Side-chain substitutions in a minibinder against a PadR-family regulator

The target was a Gemmatimonadota protein containing a PadR transcription regulator N-terminal domain, and the sequence used may be only one domain of it. The site combined a helical surface with neighbouring strands and an arginine-rich loop.

Target sequence: MSPVRLTHATALILQALASGSRHGFQIMDVTGLASGTVYPVLRRLEREKAVASEWEDEDAAHEAGRRRRRIYGLTPSGQLLAEQARQRLAATQRVLAGGALGSMGPNGGRGG

Starting minibinder, 83 residues: EEEEEEEGEEDVVRMLEDFVGDLLASKDERRIRRYLAEFLEELPGYRRLLRRIVEKKARREPDGRRLLRILDEVERELRRRAR

Here is the predicted structure of the unmutated complex.
Amino acid sequence: MSPVRLTHATALILQALASGSRHGFQIMDVTGLASGTVYPVLRRLEREKAVASEWEDEDAAHEAGRRRRRIYGLTPSGQLLAEQARQRLAATQRVLAGGALGSMGPNGGRGG
Amino acid sequence: EEEEEEEGEEDVVRMLEDFVGDLLASKDERRIRRYLAEFLEELPGYRRLLRRIVEKKARREPDGRRLLRILDEVERELRRRAR
């Protein structure tokens, strides 16, 4: 049995959900990922029980003048995967934002 | 298990219904066109099933009819670009 693949796209989607995004358009807005990536990943995560979904409350949607949308949330196993994703993205952010660029001299200020 | 293979088709239908639901809830036609184009470019094999779902909505309500019109326009644009 293969574990859930934690691709970059999947990591971003998990982080969007952990940060409060709850439907596909919000996830696309936050992540910049395309619809043909987001919706299949959400479906796969739900199949693998990292994500659960339900329809938005009909009365709430109607009062907002909208149709109901599918609302997604992390399960406990999804929360573990989201923490893994957070760690991976934080490591990438450290590289991109920090002194890991080759333009600094040796020991570029990380206390080492 | 083996029974999940038959549910795999329901999974695709649910994915497409979730996507269509978000499209119907949006009033921003530029976003609708963009997201439809991206979806169809990345997943062309679902085009017919997506269209059937949108057609069902079009028979029931004006938002569905609007979405079907937009889908037609997007499909024409994508065919033009593929040439």

Nothing was measured at the bench; all the structures and all the effects on binding were computed.

The binder's first helix ran from target R43 and R47, which formed salt bridges with binder D11, across target Y39 and F25 to the loop carrying target R67 and R69. Target W55, R70 and Y72 lay alongside on the strands. The binder's second helix covered target F25 and M28 and the small residues A34, S35 and G36. A script chose the substitutions, and each mutant was built on and compared with the working design, the best sequence up to that point.

1. For the D22S and E38Q mutant, the predicted affinity declined. In the first helix, serine kept the aspartate's hydrogen bond to target Y39, but no longer lay against that residue or reached the backbone of target G24. In the second helix, glutamine reproduced the glutamate's contacts with target A34 and S35. The shorter reach at binder position 22 seemed the likelier cause, although both substitutions also removed negative charge from a binder facing a basic site.

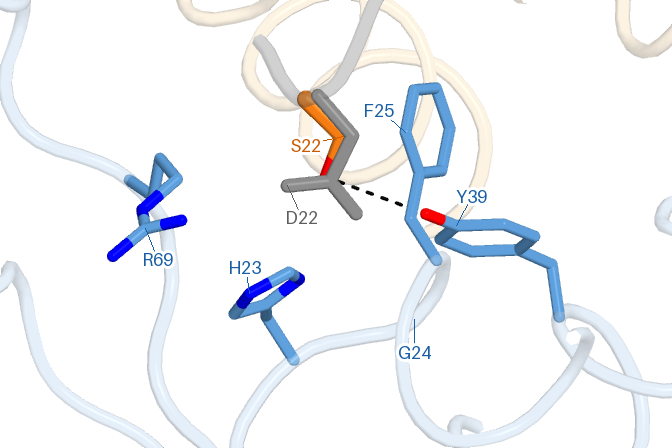
D22S beside target G24, F25 and Y39, with the old side chain in gray, the new one in orange and target residues in blue. Each close-up shows one of several predicted models, with close polar atoms joined by dashes; some don't hold up in repeat predictions, and the text doesn't count them.

2. If I had to sum up the prediction for R14I with D18F in a word, it would be better. Binder R14 had only grazed the like-charged target R43, whereas isoleucine settled against it. A turn further along the first helix, phenylalanine gave up the aspartate's hydrogen bond to target Y72, stayed against R70 and reached W55. Binder D22 also gained a hydrogen bond to the target R70 backbone. Tryptophan rings and arginine stems both offer nonpolar surface, which plausibly suited the new side chains. Both substitutions were carried forward.

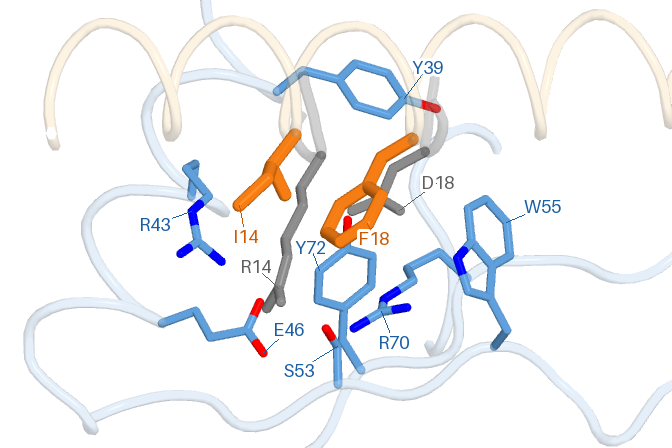
D18F and R14I with target R43, W55, R70 and Y72.

3. With I14V, E17P and L43S made, the binder was expected to bind far worse. Valine still met target R43, but proline lost a glancing contact with target W55, and serine, in the loop after the second helix, drew back from target G36. The salt bridge from binder D11 to target R43 went, as did the bond from binder D22 to target R70. Proline lacks the amide hydrogen a helix needs, so I suspected a disturbed first helix, though its effect was not isolated.

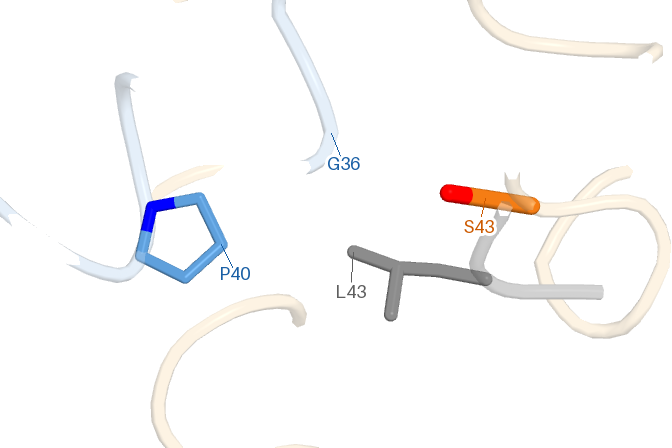
L43S with target G36 and P40.

4. The binder bearing L23Y and E38Q was predicted to hold the target far less well than the working design. Tyrosine still met target F25 and glutamine still met target A34. The losses lay nearby: binder F39 came away from target S35, and binder D22 from the target R70 backbone. A ring at position 23 may have been too bulky for the leucine's place in the first helix, unsettling its neighbours.

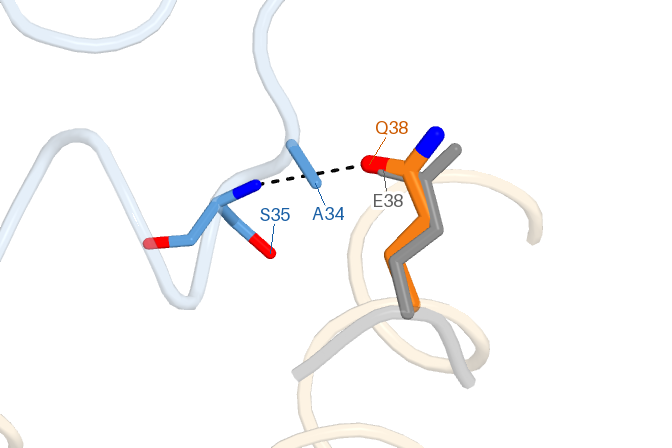
E38Q with target A34 and S35.

5. A mutant with L24A, L43N and E61Q was forecast to come out behind the working design. Binder position 24 remained marginal to the interface. Asparagine replaced the leucine's nonpolar contact with target G36 by a hydrogen bond to its backbone, while binder E42 lost its own bond there. At loop position 61, the salt bridge to target R67 became a neutral hydrogen bond. The new polar contacts probably did not repay what they displaced.

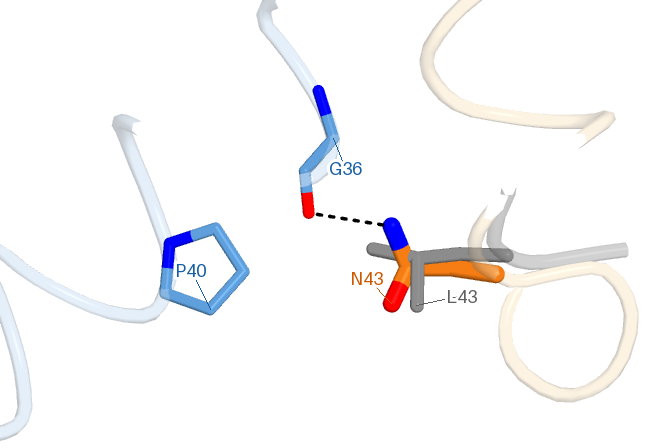
L43N with target G36 and P40.

6. The sequence containing E1D, F18L and A25L bound more loosely in the model. The binder's first residue had no lasting contact either way. L18 lay against target Y39 and Y72 instead of W55 and R70, and L25, at the end of the first helix, kept target R69 but lost R67. Binder D22 let go of the target R70 backbone. Hydrophobicity alone seemed insufficient at position 18, although the added bulk at 25 could have contributed.

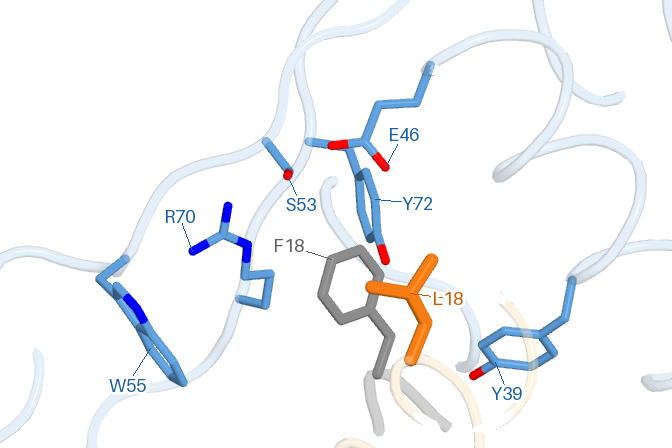
F18L with target Y39, W55, R70 and Y72.

7. For the Y35V and E38V mutant, the computed affinity held about steady. In the second helix, V35 retained the tyrosine's contacts with target F25 and M28 and its main-chain hydrogen bond to target S35, while V38 still covered target A34. Binder R31 picked up target F25 as binder S26 left it, and binder E42 lost a hydrogen bond to target T37. Neither the ring at 35 nor the charge at 38 appeared essential, but the valines were not carried forward.

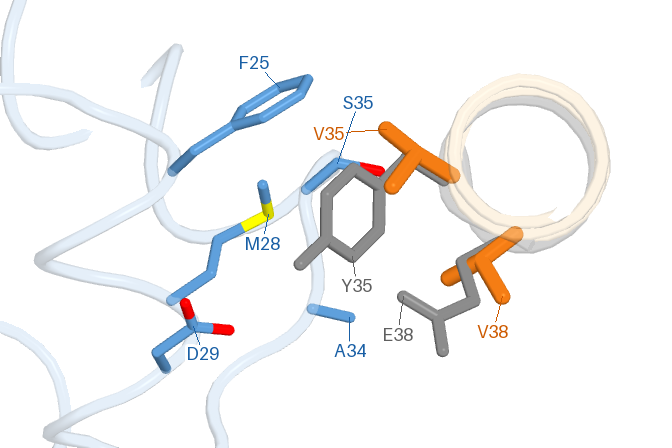
Y35V and E38V with target F25, M28, A34 and S35.

8. My short verdict on the prediction for D11W, I14D and M15Q was far worse. Tryptophan gave up the salt bridges to target R43 and R47 and lay over target S35, G36, Y39 and P40, with the whole binder repositioned. D14 made no lasting contact, and Q15 bonded to the target Y39 backbone but lost P40. The main-chain bonds from binder Y35 and F39 to target S35 also broke. Together, the substitutions apparently undid the charge pairing and nonpolar contact that had located this end of the first helix.

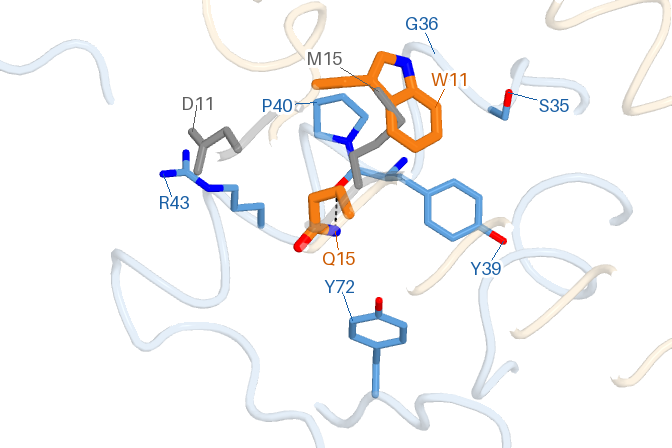
D11W and M15Q with target G36, Y39, P40 and R43, the old binder laid onto the new pose.

9. Once I14V and A25D were made, the binder was expected to bind much more weakly. Valine stayed against target R43, and aspartate gained a salt bridge to target R69 while losing the alanine's contact with R67. Binder F18 slipped from target W55 towards Y72, and binder D22 lost its bond to target R70. A sensible charge pair may thus have come at the expense of the helix's seating, though the smaller side chain at 14 could share the blame.

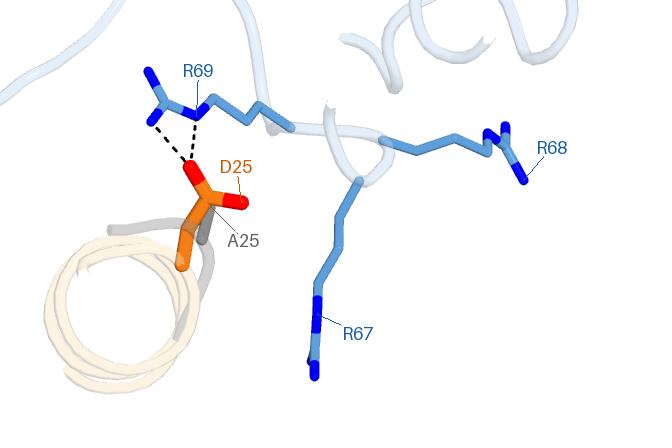
A25D with target R67, R68 and R69.

10. The binder bearing E4V and I14R held the target less well than the working design in the calculation. Position 4, in the binder's N-terminal tail, lost only a fleeting contact with target R47. The restored R14 formed a salt bridge with target E46 but sat close to the positive charges of target R43 and R70. Binder F18 again left target W55, and binder D22 left R70. Since the tail hardly took part, I inferred that the isoleucine had been useful in its own right.

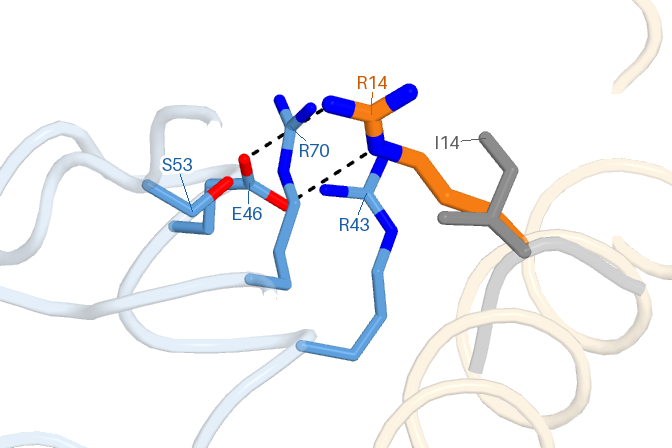
I14R with target R43, E46 and R70.

11. The combination of M15Q, E38H and E42L was predicted to fall far behind the working design. The binder could not be placed reliably, so there were no new contacts to interpret. Previously, binder M15 had covered target Y39, P40 and R43, E38 had rested on target A34, and E42 had hydrogen-bonded to target G36 and T37. Making a nonpolar contact polar while removing a hydrogen-bond acceptor could have weakened both helices' hold at once.

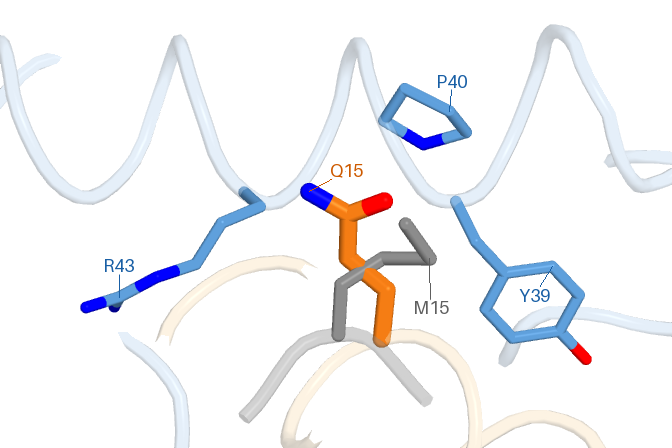
M15Q with target Y39, P40 and R43.

12. The sequence containing F19M, L23Y and F39T was modelled as binding much more loosely. Methionine preserved the contacts with target S35 and Y39, and tyrosine stayed on target F25 while adding a hydrogen bond to S35. Threonine, however, scarcely reached target S35, where binder F39 had covered both S35 and G36. The main-chain bonds from binder positions 35 and 39 to that serine disappeared. Such small target residues leave a shallow surface, which a broad ring probably covered better than a short, branched side chain.

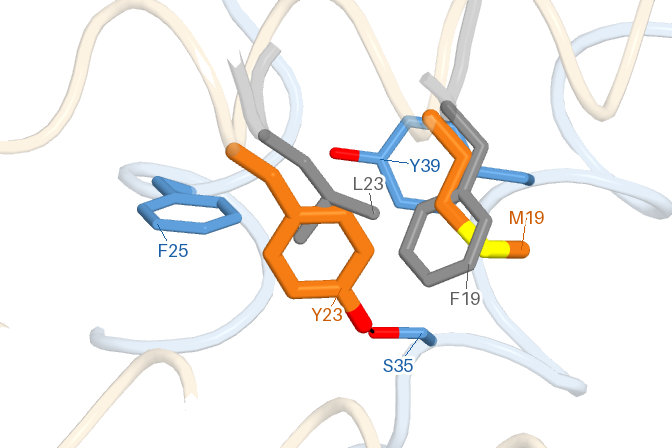
F19M and L23Y with target F25, S35 and Y39.

13. For the L23F and F39L mutant, the predicted affinity dropped steeply. F23 remained against target F25. L39 kept the main-chain bond to target S35 but no longer covered S35 and G36, and binder D22 and E42 lost their bonds to the backbones of target R70 and G36, respectively. The swap left the composition unchanged, which suggested that shape mattered, with leucine better suited to position 23, phenylalanine to 39, or both.

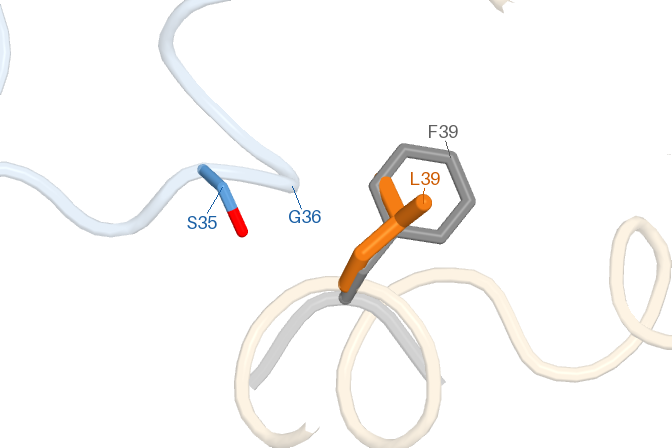
F39L with target S35 and G36.

14. In a word, the computed result for E6G, G21A and R31A was better. Binder G21, in the first helix, had only brushed target R68, whereas the alanine's methyl group reached target W55, already met by binder F18. Alanine also favors a helix more than glycine does. Position 6 had no lasting contact before or after, and R31A removed a salt bridge from the second helix to target D29. G21A offered the readiest explanation, but it was not tested alone, and all three substitutions entered the working design.

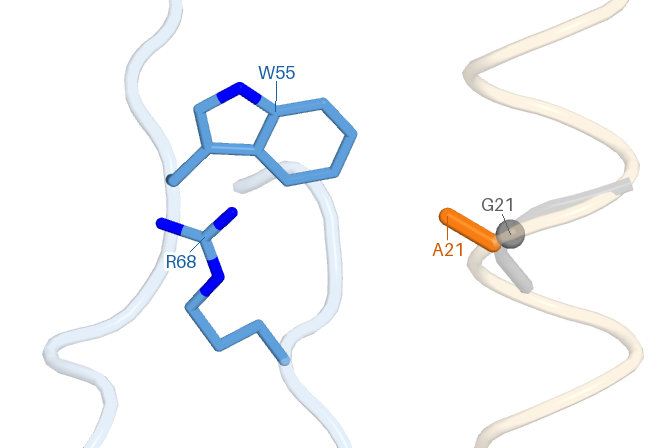
G21A with target W55 and R68.

15. With F18Q and L24E introduced, the binder was expected to bind worse. Glutamine stayed beside target R70 and hydrogen-bonded to Y72, much as the original aspartate had, but it lost W55. E24 remained at the fringe of target R67 and formed no salt bridge. A polar bond to target Y72 seemed a poor exchange for an aromatic ring against the tryptophan.

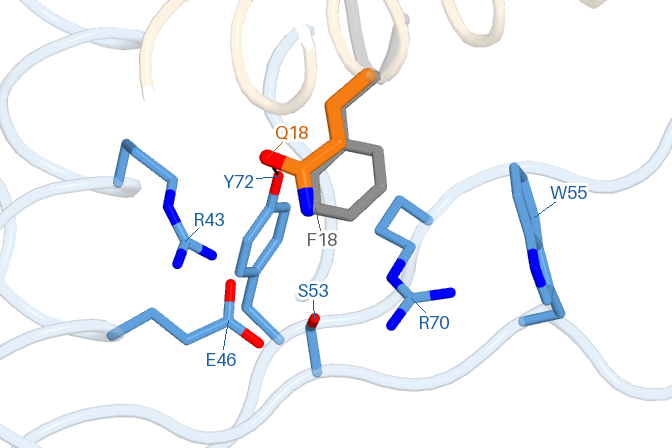
F18Q with target W55, R70 and Y72.

16. The binder bearing A21W and E38M was predicted to stick far less well than the working design. Tryptophan touched target W55 and R67 and bonded to the R68 backbone, while methionine simply kept the contact with target A34. Meanwhile binder F18 lost target W55, binder D22 lost target R70, and binder S26 lost target F25. The large ring appeared to win its own contacts by displacing those of the surrounding residues.

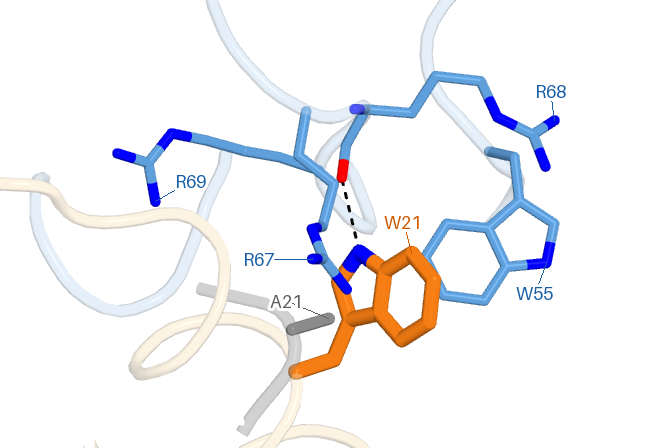
A21W with target W55, R67 and R68.

17. A mutant with S26Y and F39H was forecast to trail the working design by a wide margin. Tyrosine, in the loop after the first helix, met target F25 as serine had. Histidine hydrogen-bonded to target S35 but did not lie over S35 and G36 as phenylalanine had. Binder M15 also lost target R43, and binder D22 lost its packing against target Y39 and its bond to R70. A smaller, more polar ring at 39, crowding at 26, or both could have been responsible.

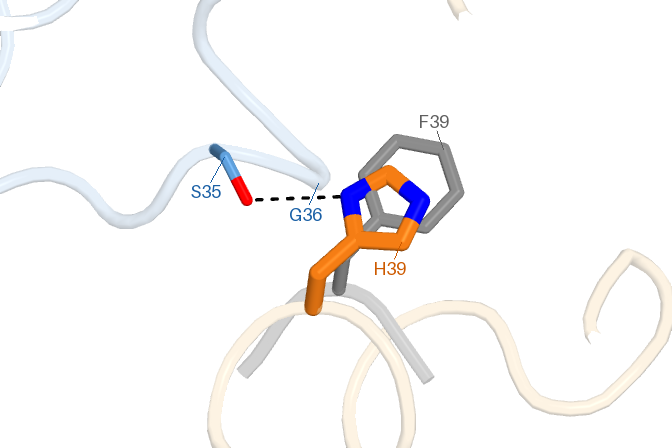
F39H with target S35 and G36.

18. The sequence containing I14S, F18L and L23Y bound far more loosely by prediction. No trustworthy arrangement of the complex emerged, so new contacts could not explain the result. The replaced residues had rested on target R43, on W55 and R70, and on F25, respectively, so much of the first helix's binding face was altered at once. F18L and L23Y had each appeared in earlier unfavorable mutants, though never alone.

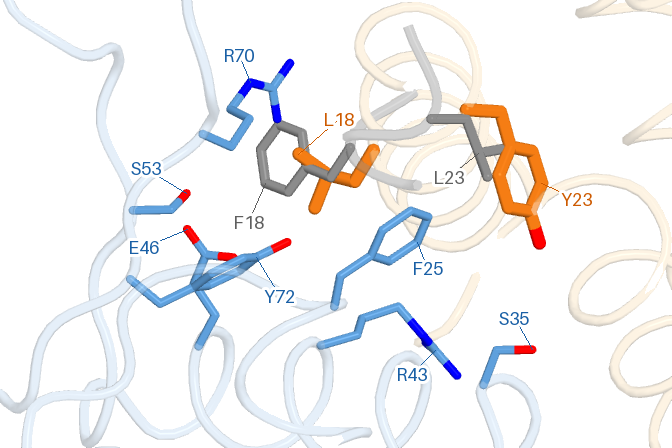
F18L and L23Y with target F25, S35, R70 and Y72.

19. For the F18V, E38W and L43F mutant, the modelled affinity fell sharply. Valine met target Y39, R70 and Y72 but not W55. Tryptophan reached only target A34, as glutamate had, and phenylalanine extended from target G36 to P40. Binder D22 traded the target R70 backbone for that of G24 and a salt bridge with R69, while binder M15 lost target R43. Losing the ring at 18 and adding bulk along the second helix and its loop may have seated the binder less well.

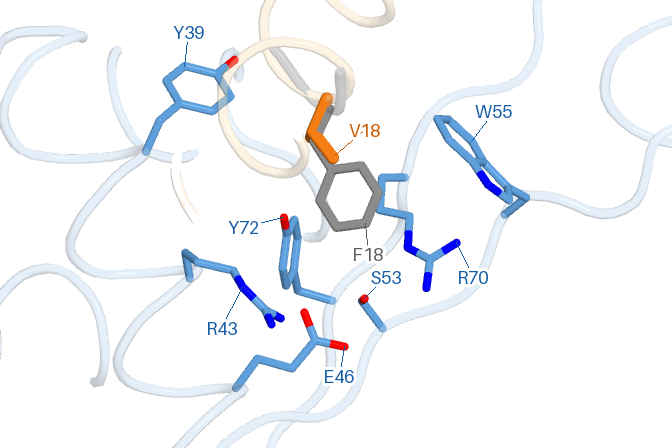
F18V with target Y39, W55, R70 and Y72.

The best design overall was mutant 14, which differed from the start by E6G, R14I, D18F, G21A and R31A. It was predicted to bind better than the starting sequence, and its interface was modelled with confidence.

Final sequence: EEEEEGEGEEDVVIMLEFFVADLLASKDERAIRRYLAEFLEELPGYRRLLRRIVEKKARREPDGRRLLRILDEVERELRRRAR

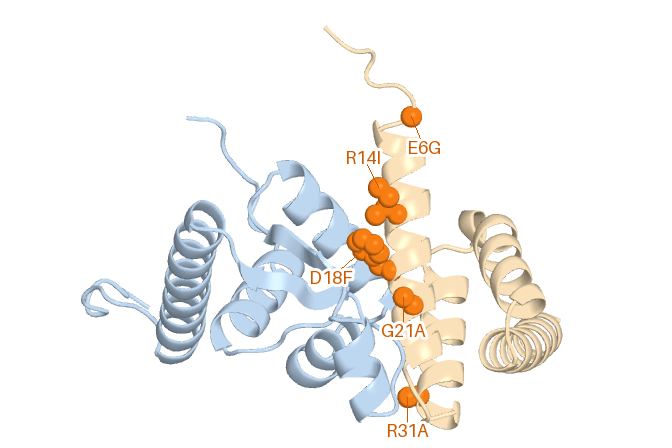
The final complex, with the target in pale blue, the binder in pale orange and the side chains that differ from the start as orange spheres.

The predictions favored a first helix with a closely fitted, largely nonpolar face: I14 against target R43, M15 across target Y39, P40 and R43, F19 over target S35 and Y39, and L23 on target F25. Target W55 was best served by phenylalanine at binder position 18 with alanine at 21, and the small A25 suited the target's arginine loop. Acidic residues complemented this face, with binder D11 pairing with target R43 and R47, and binder E61 and D63 with target R67. Binder D22 hydrogen-bonded to target Y39 and the R70 backbone. The latter bond vanished in many poorer mutants, so it may have been a sign of a well-seated helix.

On the second helix and the following loop, the predictions favored F39 over target S35 and G36, E42 as an acceptor for the target G36 and T37 backbone, and L43 against target G36. Binder positions 35 and 38 tolerated valine together, and the salt bridge from binder R31 appeared dispensable.

Because every mutant combined substitutions, the things to avoid remained inferences. The predictions went against aromatic bulk at binder positions 21, 23 and 26, non-aromatic residues at 18, smaller or more polar residues at 14 and 39, glutamine at 15, and proline within the first helix. They also gave no net reward for a new hydrogen bond or salt bridge when the neighbouring contacts were lost along with it.